Nanobody design against a Tenacibaculum Thoeris anti-defense 2-like protein

The target is a Thoeris anti-defense 2-like domain-containing protein from Tenacibaculum.

Target sequence: MDNNTSTVGTGRSLVDFGEAVKALKEGKRIQRRGWNGKGMFVFMQVPSSVPAEFVPKMSSLPETVKEAFSRRFDSMSKDLKGDADIRYQNQLAMVYPDNNIYGWLASPSDLLSEDWMILD

Starting nanobody, numbered sequentially along the chain: QVQLVESGGGLVQAGGSLRLSCGASGTTLRFPDMGWYRQASGKQRELVASILVNGEAMYADSVKGRFTISRDNAKNTVYLQMNSLKPEDTAVYYCKAVYYYRGRFTNYWGQGTQVTVSS

Structure prediction before any mutation:
Amino acid sequence: MDNNTSTVGTGRSLVDFGEAVKALKEGKRIQRRGWNGKGMFVFMQVPSSVPAEFVPKMSSLPETVKEAFSRRFDSMSKDLKGDADIRYQNQLAMVYPDNNIYGWLASPSDLLSEDWMILD
Amino acid sequence: QVQLVESGGGLVQAGGSLRLSCGASGTTLRFPDMGWYRQASGKQRELVASILVNGEAMYADSVKGRFTISRDNAKNTVYLQMNSLKPEDTAVYYCKAVYYYRGRFTNYWGQGTQVTVSS
């Protein structure tokens, strides 16, 4: 297997975290130089909004969570209920070599690093 | 700015089919959630179907099994295939797209298309 994702390849330059975050918001993947050999990368999960009426139908939520949202919706004023939803905001996640995905928080060293690569 | 244009409405006999389309233009958005609502004369607007950014589709119980929502992300278009139509499906159908920008969700609505099902 030819791994030609070296940091000196065409279309890949090392950037700071500010540029890496801009790329995340465009749907691109980011990777520290030292992660390249392990196939690890960070991505931003796509935000989503689910109408309140459909929350009980979601297969991805435990019933106790659905019940908690139901109580929140029931307590809302009539002016707000018509547009009620649940909202998955921007979240960062890391893919590990075994295809597990976990939430990711940048360390101070990640934030200050200038060895980020943007992967298309 | 997101602009939504619905098409495909009209008059159809009970048991018939219609396909609604809604194009979203003027956007570089990150995969908005889209859906269809309807409002019959004298009634409140009700949710008919939603399709999430991950492709998961959900339906109101009254249309499940008869209606199918789908989307074409390359065209920023959402569709509603309506089969086995009944007179109670008569309504103005509205497209909704959920726009996400800088941490905020904003709903955009189309102007609506009339669907009339005669018995």
């Amino acid at each position: 297997m030819d791994n030609n994702t070296s940091t000196v390849g065409t279309g890949r330059s090392l950037v700071d975290f500010g540029e890496a975050v801009k790329a995340l918001k465009e749907g691109k993947r980011i990777q520290r130089r030292g992660w390249n050999g392990k196939g690890m990368f960070v991505f931003m999960q796509v935000p989503s909004s689910v109408p309140a009426e459909f929350v009980p139908k979601m297969s991805s939520l435990p019933e106790t969570v659905k019940e908690a949202f139901s109580r929140r919706f029931d307590s809302m004023s009539k002016d707000l209920k018509g547009d009620a939803d649940i909202r998955y905001q921007n979240q960062l996640a890391m893919v590990y070599p075994d295809n597990n995905i976990y939430g990711w928080l940048a360390s101070p060293s990640d934030l200050l690093s200038e060895d980020w690569m943007i992967l298309d | 700015q997101v602009q939504l244009v619905e098409s495909g409405g009209g008059l159809v006999q009970a048991g018939g089919s219609l396909r609604l389309s809604c194009g979203a233009s003027g956007t570089t958005l990150r995969f908005p959630d889209m859906g269809w609502y309807r409002q019959a004369s004298g009634k409140q607007r009700e949710l008919v179907a939603s399709i999430l950014v991950n492709g998961e589709a959900m339906y109101a119980d009254s249309v499940k099994g008869r209606f199918t929502i789908s989307r074409d992300n390359a065209k920023n278009t959402v569709y509603l295939q309506m089969n086995s139509l009944k007179p109670e499906d008569t309504a103005v159908y509205y497209c909704k797209a959920v726009y996400y920008y800088r941490g905020r969700f904003t709903n955009y609505w189309g102007q609506g298309t009339q669907v009339t099902v005669s018995s």

The structures and effects described here are all computer predictions, and no binding has been measured.

Round 1 makes R30P in the nanobody's CDR1, where the arginine only grazes target E26. Predicted affinity is essentially unchanged, and the starting design remains the parent sequence. The proline finds no lasting contact, and the binder loses the D33 hydrogen bond and F105 packing at target S48. The arginine seems to contribute little.

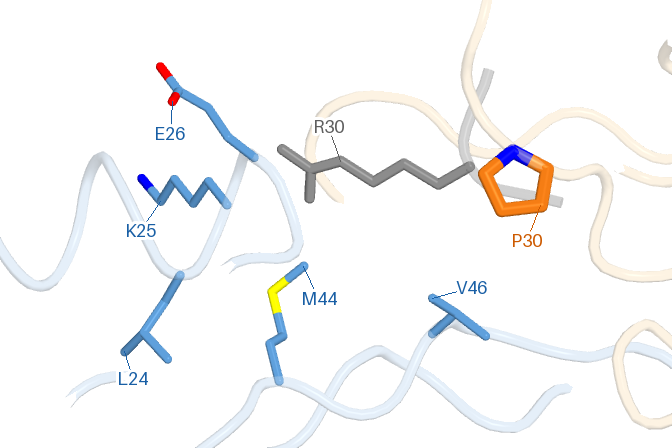
R30P near target K25, E26, M44 and V46, with the old side chain in gray, the new one in orange and target residues in blue. Here and below, any dashes link polar atoms that lie close in one sampled model; the text goes by what most predictions agree on, which may be fewer bonds.

Round 2 combines S50V, L52D and Y59V in CDR2 with F105R in CDR3. In the parent, S50 rests on target F54, L52 on target V50, and the Y59 backbone hydrogen-bonds to target K57. F105 lies against target P47, S48, S49 and R87. Predicted affinity falls sharply, and the set is discarded. The nanobody can no longer be placed reliably. Swapping two hydrophobic side chains for charges, one beside a target arginine, is a plausible cause, but the four effects cannot be separated.

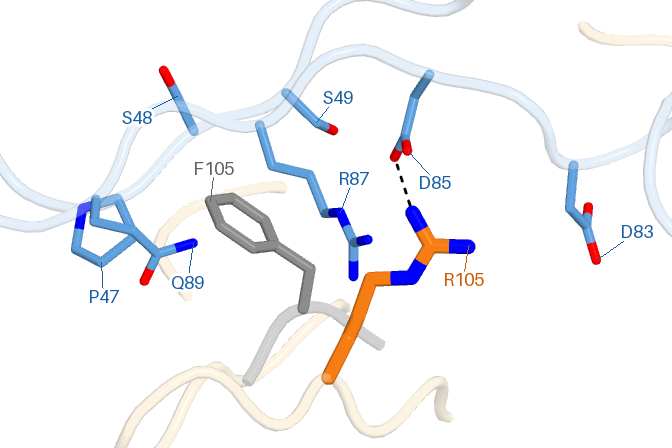
F105R with target P47, S48, S49, D83, D85, R87 and Q89.

Round 3 tries Y59F, removing the hydroxyl from a residue that meets target K57 through its backbone. The variant is expected to bind about as well as the parent, which stays. Phenylalanine makes the same backbone hydrogen bond, so the hydroxyl looks dispensable.

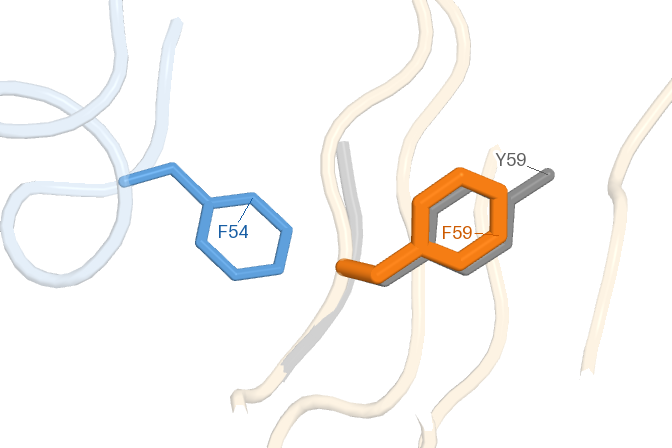
Y59F beside target F54.

Round 4 brings in D33L, L52V, M58W and G103S. Binder D33 packs against target S48 and S49, hydrogen-bonding to the former and to the backbone of the latter. L52 touches target V50, binder M58 lies across target F54, K57 and M58, and the G103 backbone bonds to target Q89. This is expected to be a weaker binder and is not kept. No dependable pose emerges. Leucine cannot make the aspartate's side-chain hydrogen bonds, and tryptophan may crowd the methionine's site, though neither is tested alone.

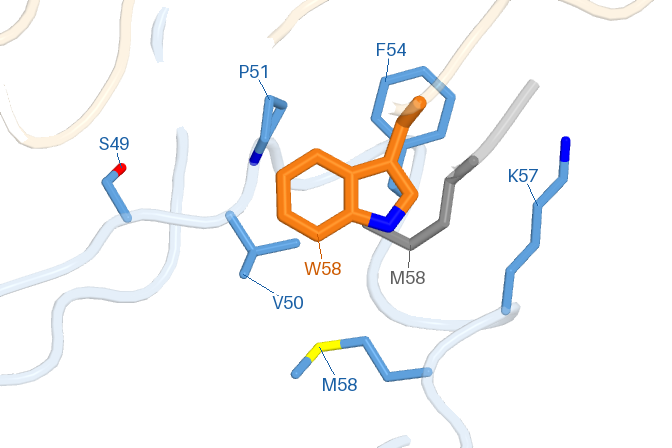
M58W among target S49, V50, P51, F54, K57 and M58.

Round 5 makes G103R in CDR3, where glycine offers only its backbone hydrogen bond to target Q89. Predicted affinity rises, and this becomes the parent sequence. Arginine keeps that bond and adds one to target N90. The likely gain is that a long hydrogen-bond donor reaches a polar partner that glycine leaves unused.

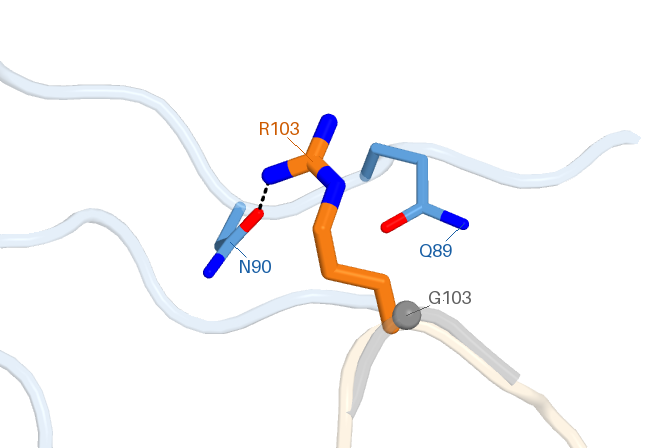
G103R with target Q89 and N90.

Round 6 tests Y59L, again at the residue whose backbone bonds to target K57. There is no real change in predicted affinity, and the parent stands. The bond survives, and neighboring binder M58 picks up packing against target K57. Position 59 apparently does not need an aromatic ring.

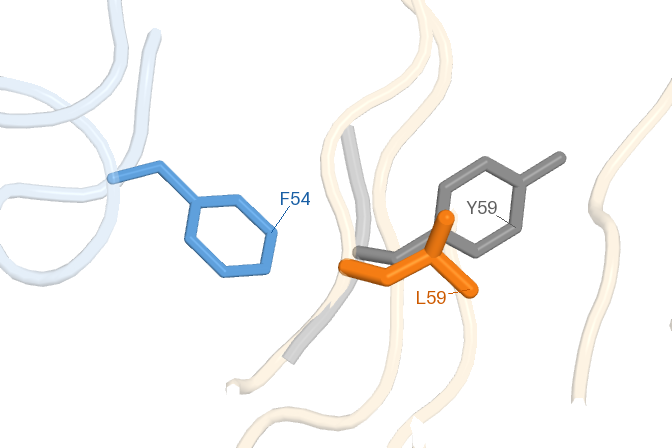
Y59L beside target F54.

Round 7 introduces Y100Q in CDR3. The tyrosine packs against target P47, Q89 and N90 and hydrogen-bonds to the last two. Predicted affinity falls, so the tyrosine stays. Glutamine preserves the hydrogen bonds and the contact with target P47, but not the packing on Q89 and N90. Extra contacts from binder S50 and R103 do not compensate. This suggests that the broad face of the ring matters in addition to its polar tip.

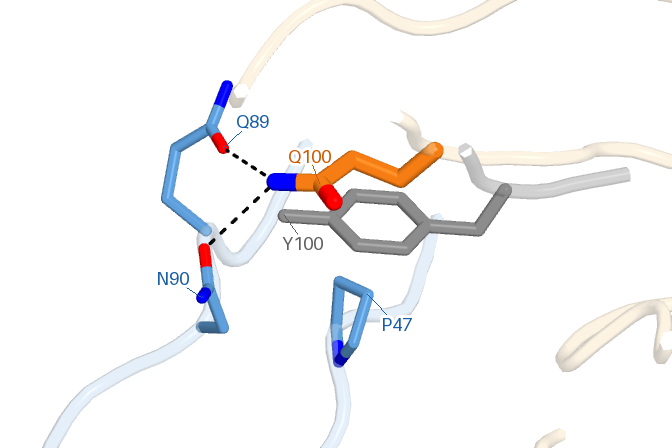
Y100Q with target P47, Q89 and N90.

Round 8 puts Y100R at the same site, replacing the tyrosine that lies against target P47, Q89 and N90. The result is expected to be a much weaker binder and is dropped. With no trustworthy pose, there are no new contacts to inspect. Arginine, like glutamine, can donate hydrogen bonds but lacks the ring, and its length and charge may make the fit poorer still.

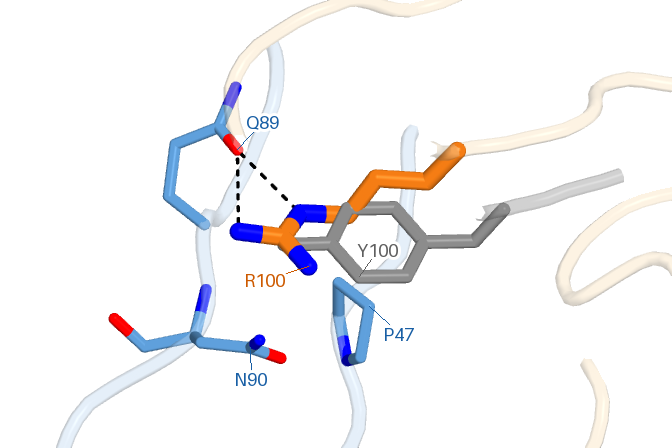
Y100R with target P47, Q89 and N90.

Round 9 makes L52K in CDR2, where the leucine sits on target V50. Predicted affinity holds about level, leaving the parent in place. Lysine only brushes target S48, S49 and V50. Binder D33 loses its hydrogen bonds to that strand, while binder P32, S50 and M58 gain packing on target S48, P51 and K57, respectively. The losses and gains may simply cancel.

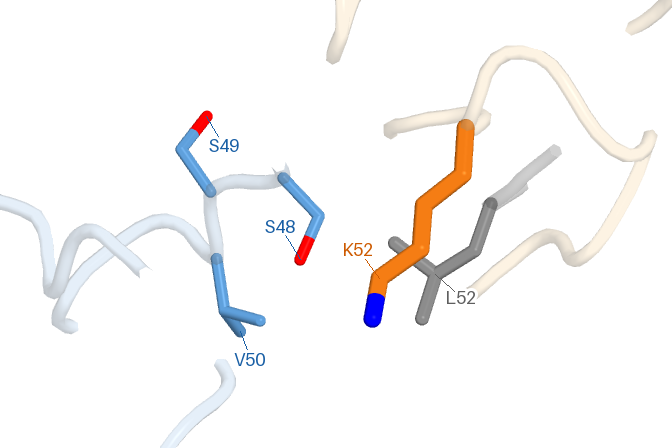
L52K next to target S48, S49 and V50.

Round 10 replaces the same leucine, and its contact with target V50, through L52P. This variant is expected to be a stronger binder and takes over as the parent sequence. Proline itself hardly reaches the target. Binder P32 and V53 now pack against target S48, and binder S50 against target P51, while D33 again gives up its hydrogen bonds. Lysine produces much the same rearrangement without a gain, so the contacts do not fully explain the result. Proline may hold CDR2 in a shape that suits the target strand.

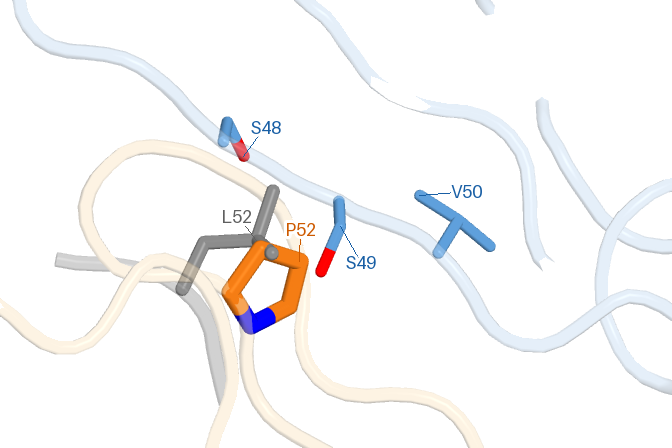
L52P next to target S48, S49 and V50.

Round 11 tries N54W in CDR2, where the asparagine hydrogen-bonds to target S48. Predicted affinity drops, and the mutation is set aside. The tryptophan packs against target V46, S48 and Y88 and bonds to the V46 backbone, and binder D33 recovers its hydrogen bonds. However, binder P32 loses its packing on target P47 and S48, and binder V53 comes away from S48. In this background, the large ring seems to make its contacts at its neighbors' expense.

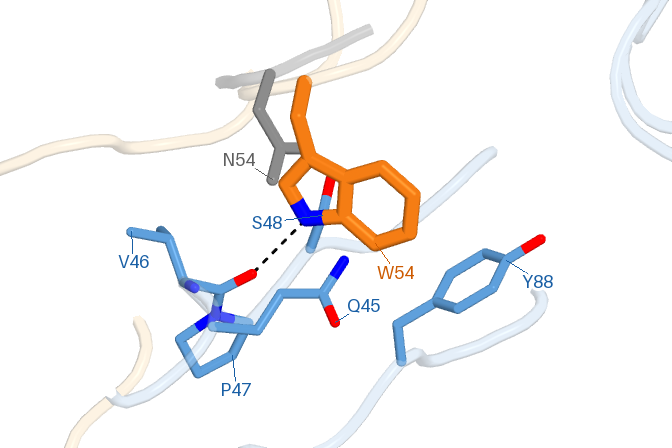
N54W with target Q45, V46, P47, S48 and Y88.

Round 12 returns to Y59L, now in the parent carrying P52 and R103, where the tyrosine backbone still bonds to target K57. The expected binding strength hardly moves, and the parent is retained. Leucine keeps the bond, again pointing to a main-chain role for this position.

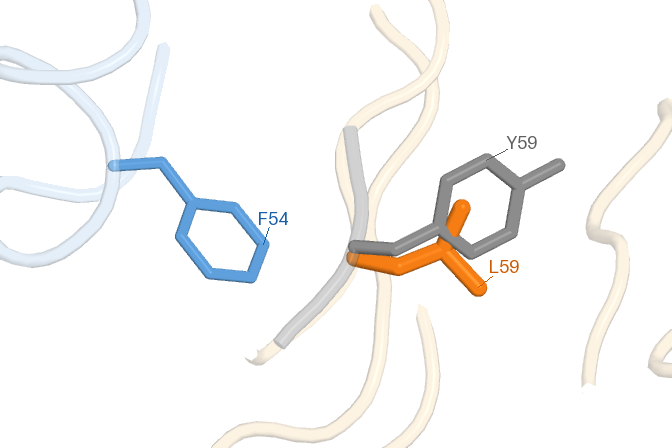
Y59L beside target F54.

Round 13 combines R30P, D33N, N54W and Y59L. In the parent, R30 has only glancing contact with target K25, M44 and P47, as does D33 with target S49 and P51. N54 hydrogen-bonds to target S48, and the Y59 backbone to target K57. Predicted affinity rises, and all four mutations enter the parent sequence.

Binder P30 now packs against target V46, and N33 against target S49, with a hydrogen bond to that residue's backbone. W54 lies against target Q45, S48 and Y88, donating a bond to the V46 backbone and bonding to S48 through its own main chain. L59 has little contact. Among unchanged binder residues, P32 gains a backbone bond to target S48, E56 packs against target M58 and S59, and M58 leaves target V50. Since N54W alone lowers predicted affinity, and R30P and Y59L are neutral in earlier parents, the CDR1 changes may let the tryptophan settle without displacing its neighbors. D33N is never tested alone, so no single mutation can take the credit.

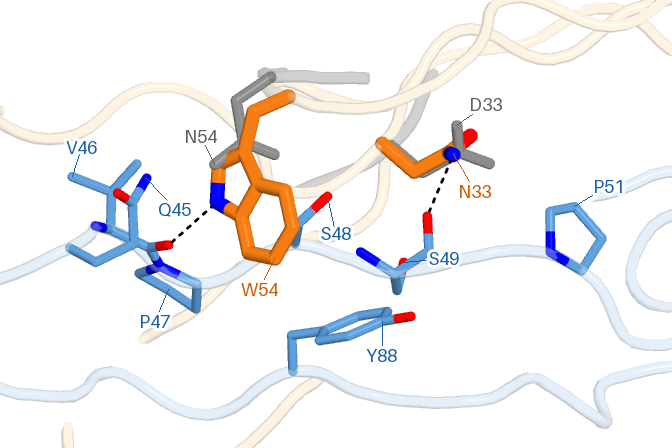
N54W and D33N with target Q45, V46, P47, S48, S49, P51 and Y88.

Round 14 applies S50G, E56Q, L59F and F105D. Binder S50 rests against target P51 and F54, and E56 packs on target M58 and S59 while hydrogen-bonding to the S59 side chain and backbone. L59 just skims target F54 and K57, and F105 lies against target P47, R87 and Q89. Predicted affinity falls a long way, and the parent is kept. The position of the nanobody becomes too uncertain to interpret. As in round 2, position 50 is altered and F105 is exchanged for a charge. Lost packing at either site could be responsible, as could the other mutations.

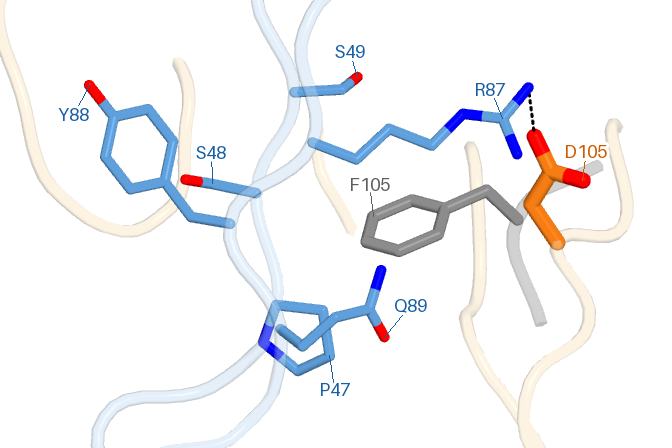
F105D with target P47, S48, S49, R87, Y88 and Q89.

Round 15 makes P52Y, replacing a proline that scarcely contacts target S48 and S49. A weaker binder is expected, so proline remains. Tyrosine does reach target V50, and binder K96, V98 and R103 gain contacts, but binder P32 loses its backbone hydrogen bonds to target S48 and S49, and N33 its packing on S49. The bulky ring probably eases CDR1 away from the strand, whose main-chain bonds appear to be worth more than contact with target V50.

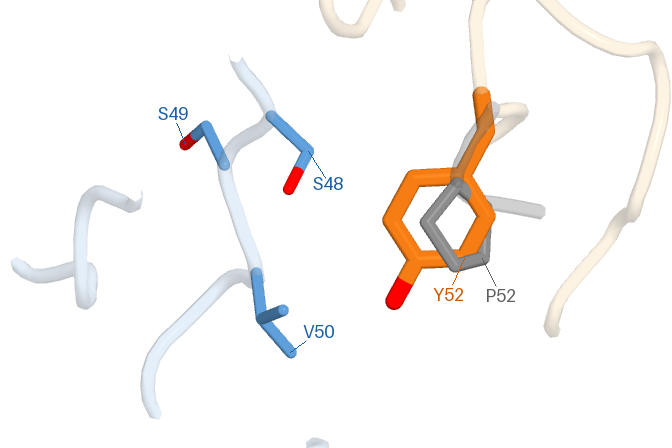
P52Y next to target S48, S49 and V50.

Round 16 tests N107K in CDR3, where the asparagine is in marginal contact with target D83. Predicted affinity stays about where it was, and the mutation is not adopted. Lysine forms salt bridges with target D83 and D85, along with packing and a bond to the D83 backbone, and binder K96 also pairs with D83. These contacts do not account for the flat result. Possibly the charges are exposed enough that pairing them gains little over leaving them in water.

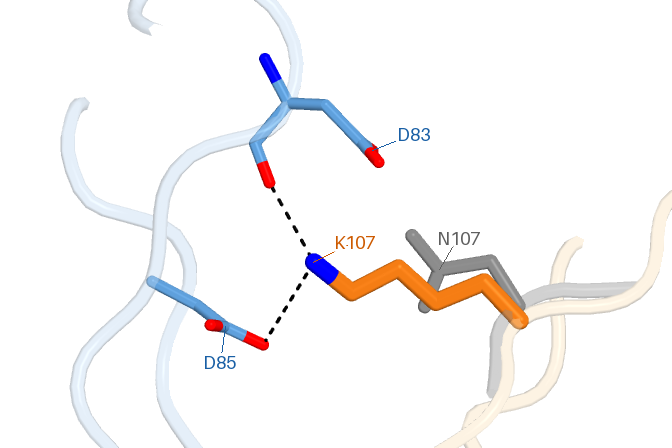
N107K with target D83 and D85.

Round 17 makes R103K. The arginine packs against target Q89, bonds to it through the binder backbone, and hydrogen-bonds to target N90. Lysine is expected to give much the same affinity, and the parent keeps arginine. The hydrogen bonds persist, although packing is lost against target Q89 and between binder N33 and target S49. Either long, basic side chain seems able to serve N90.

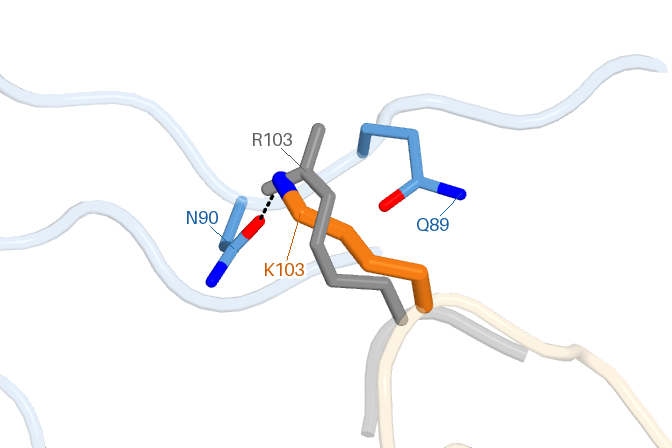
R103K with target Q89 and N90.

The best design overall is the one from round 13, carrying R30P, D33N, L52P, N54W, Y59L and G103R. Its interface is modelled with confidence, and it is expected to be a much stronger binder than the starting nanobody.

Final sequence: QVQLVESGGGLVQAGGSLRLSCGASGTTLPFPNMGWYRQASGKQRELVASIPVWGEAMLADSVKGRFTISRDNAKNTVYLQMNSLKPEDTAVYYCKAVYYYRRRFTNYWGQGTQVTVSS

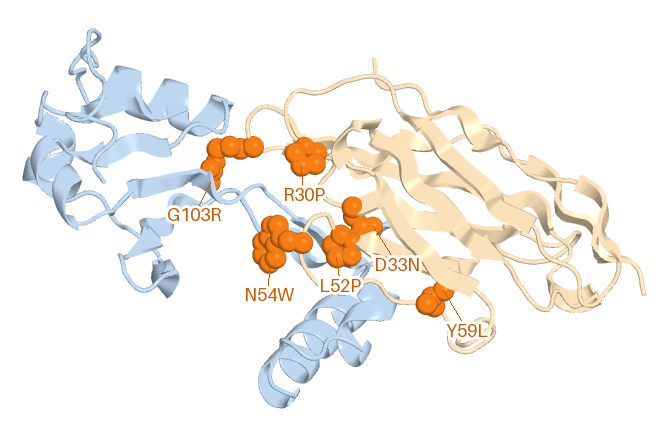
The whole final complex, with the target in pale blue, the binder in pale orange and side chains that differ from the start as orange spheres.

The predictions favor a binder that lies closely along the target segment from M44 to S49. Binder P32 and N33 supply hydrogen bonds there, with L29, P30 and V53 packing alongside. Proline is the best residue tried at binder position 52, apparently for shape more than contact. Tryptophan at 54 reaches target Q45 and Y88, but is favored only together with the other round 13 mutations.

Around target P47, Q89 and N90, the predictions favor tyrosine at binder position 100, providing both a ring and hydrogen bonds, and arginine or lysine at 103 to reach N90. F105 is worth retaining, although that evidence comes only from combined mutations. On the other side, binder L47, S50 and M58 cover target F54, E56 engages target S59, and D61 forms a salt bridge with target K57. These are modelled contacts that no single mutation tests. Binder position 59 accepts tyrosine, phenylalanine or leucine.

The predictions argue against replacing Y100 with a flexible polar residue, putting a bulky ring at position 52, or introducing charges at hydrophobic contacts in sets of mutations like those tried here. Added salt bridges to target D83 and D85 bring no predicted benefit, and extra contacts are a poor trade when they loosen the hold of CDR1 on target S48 and S49.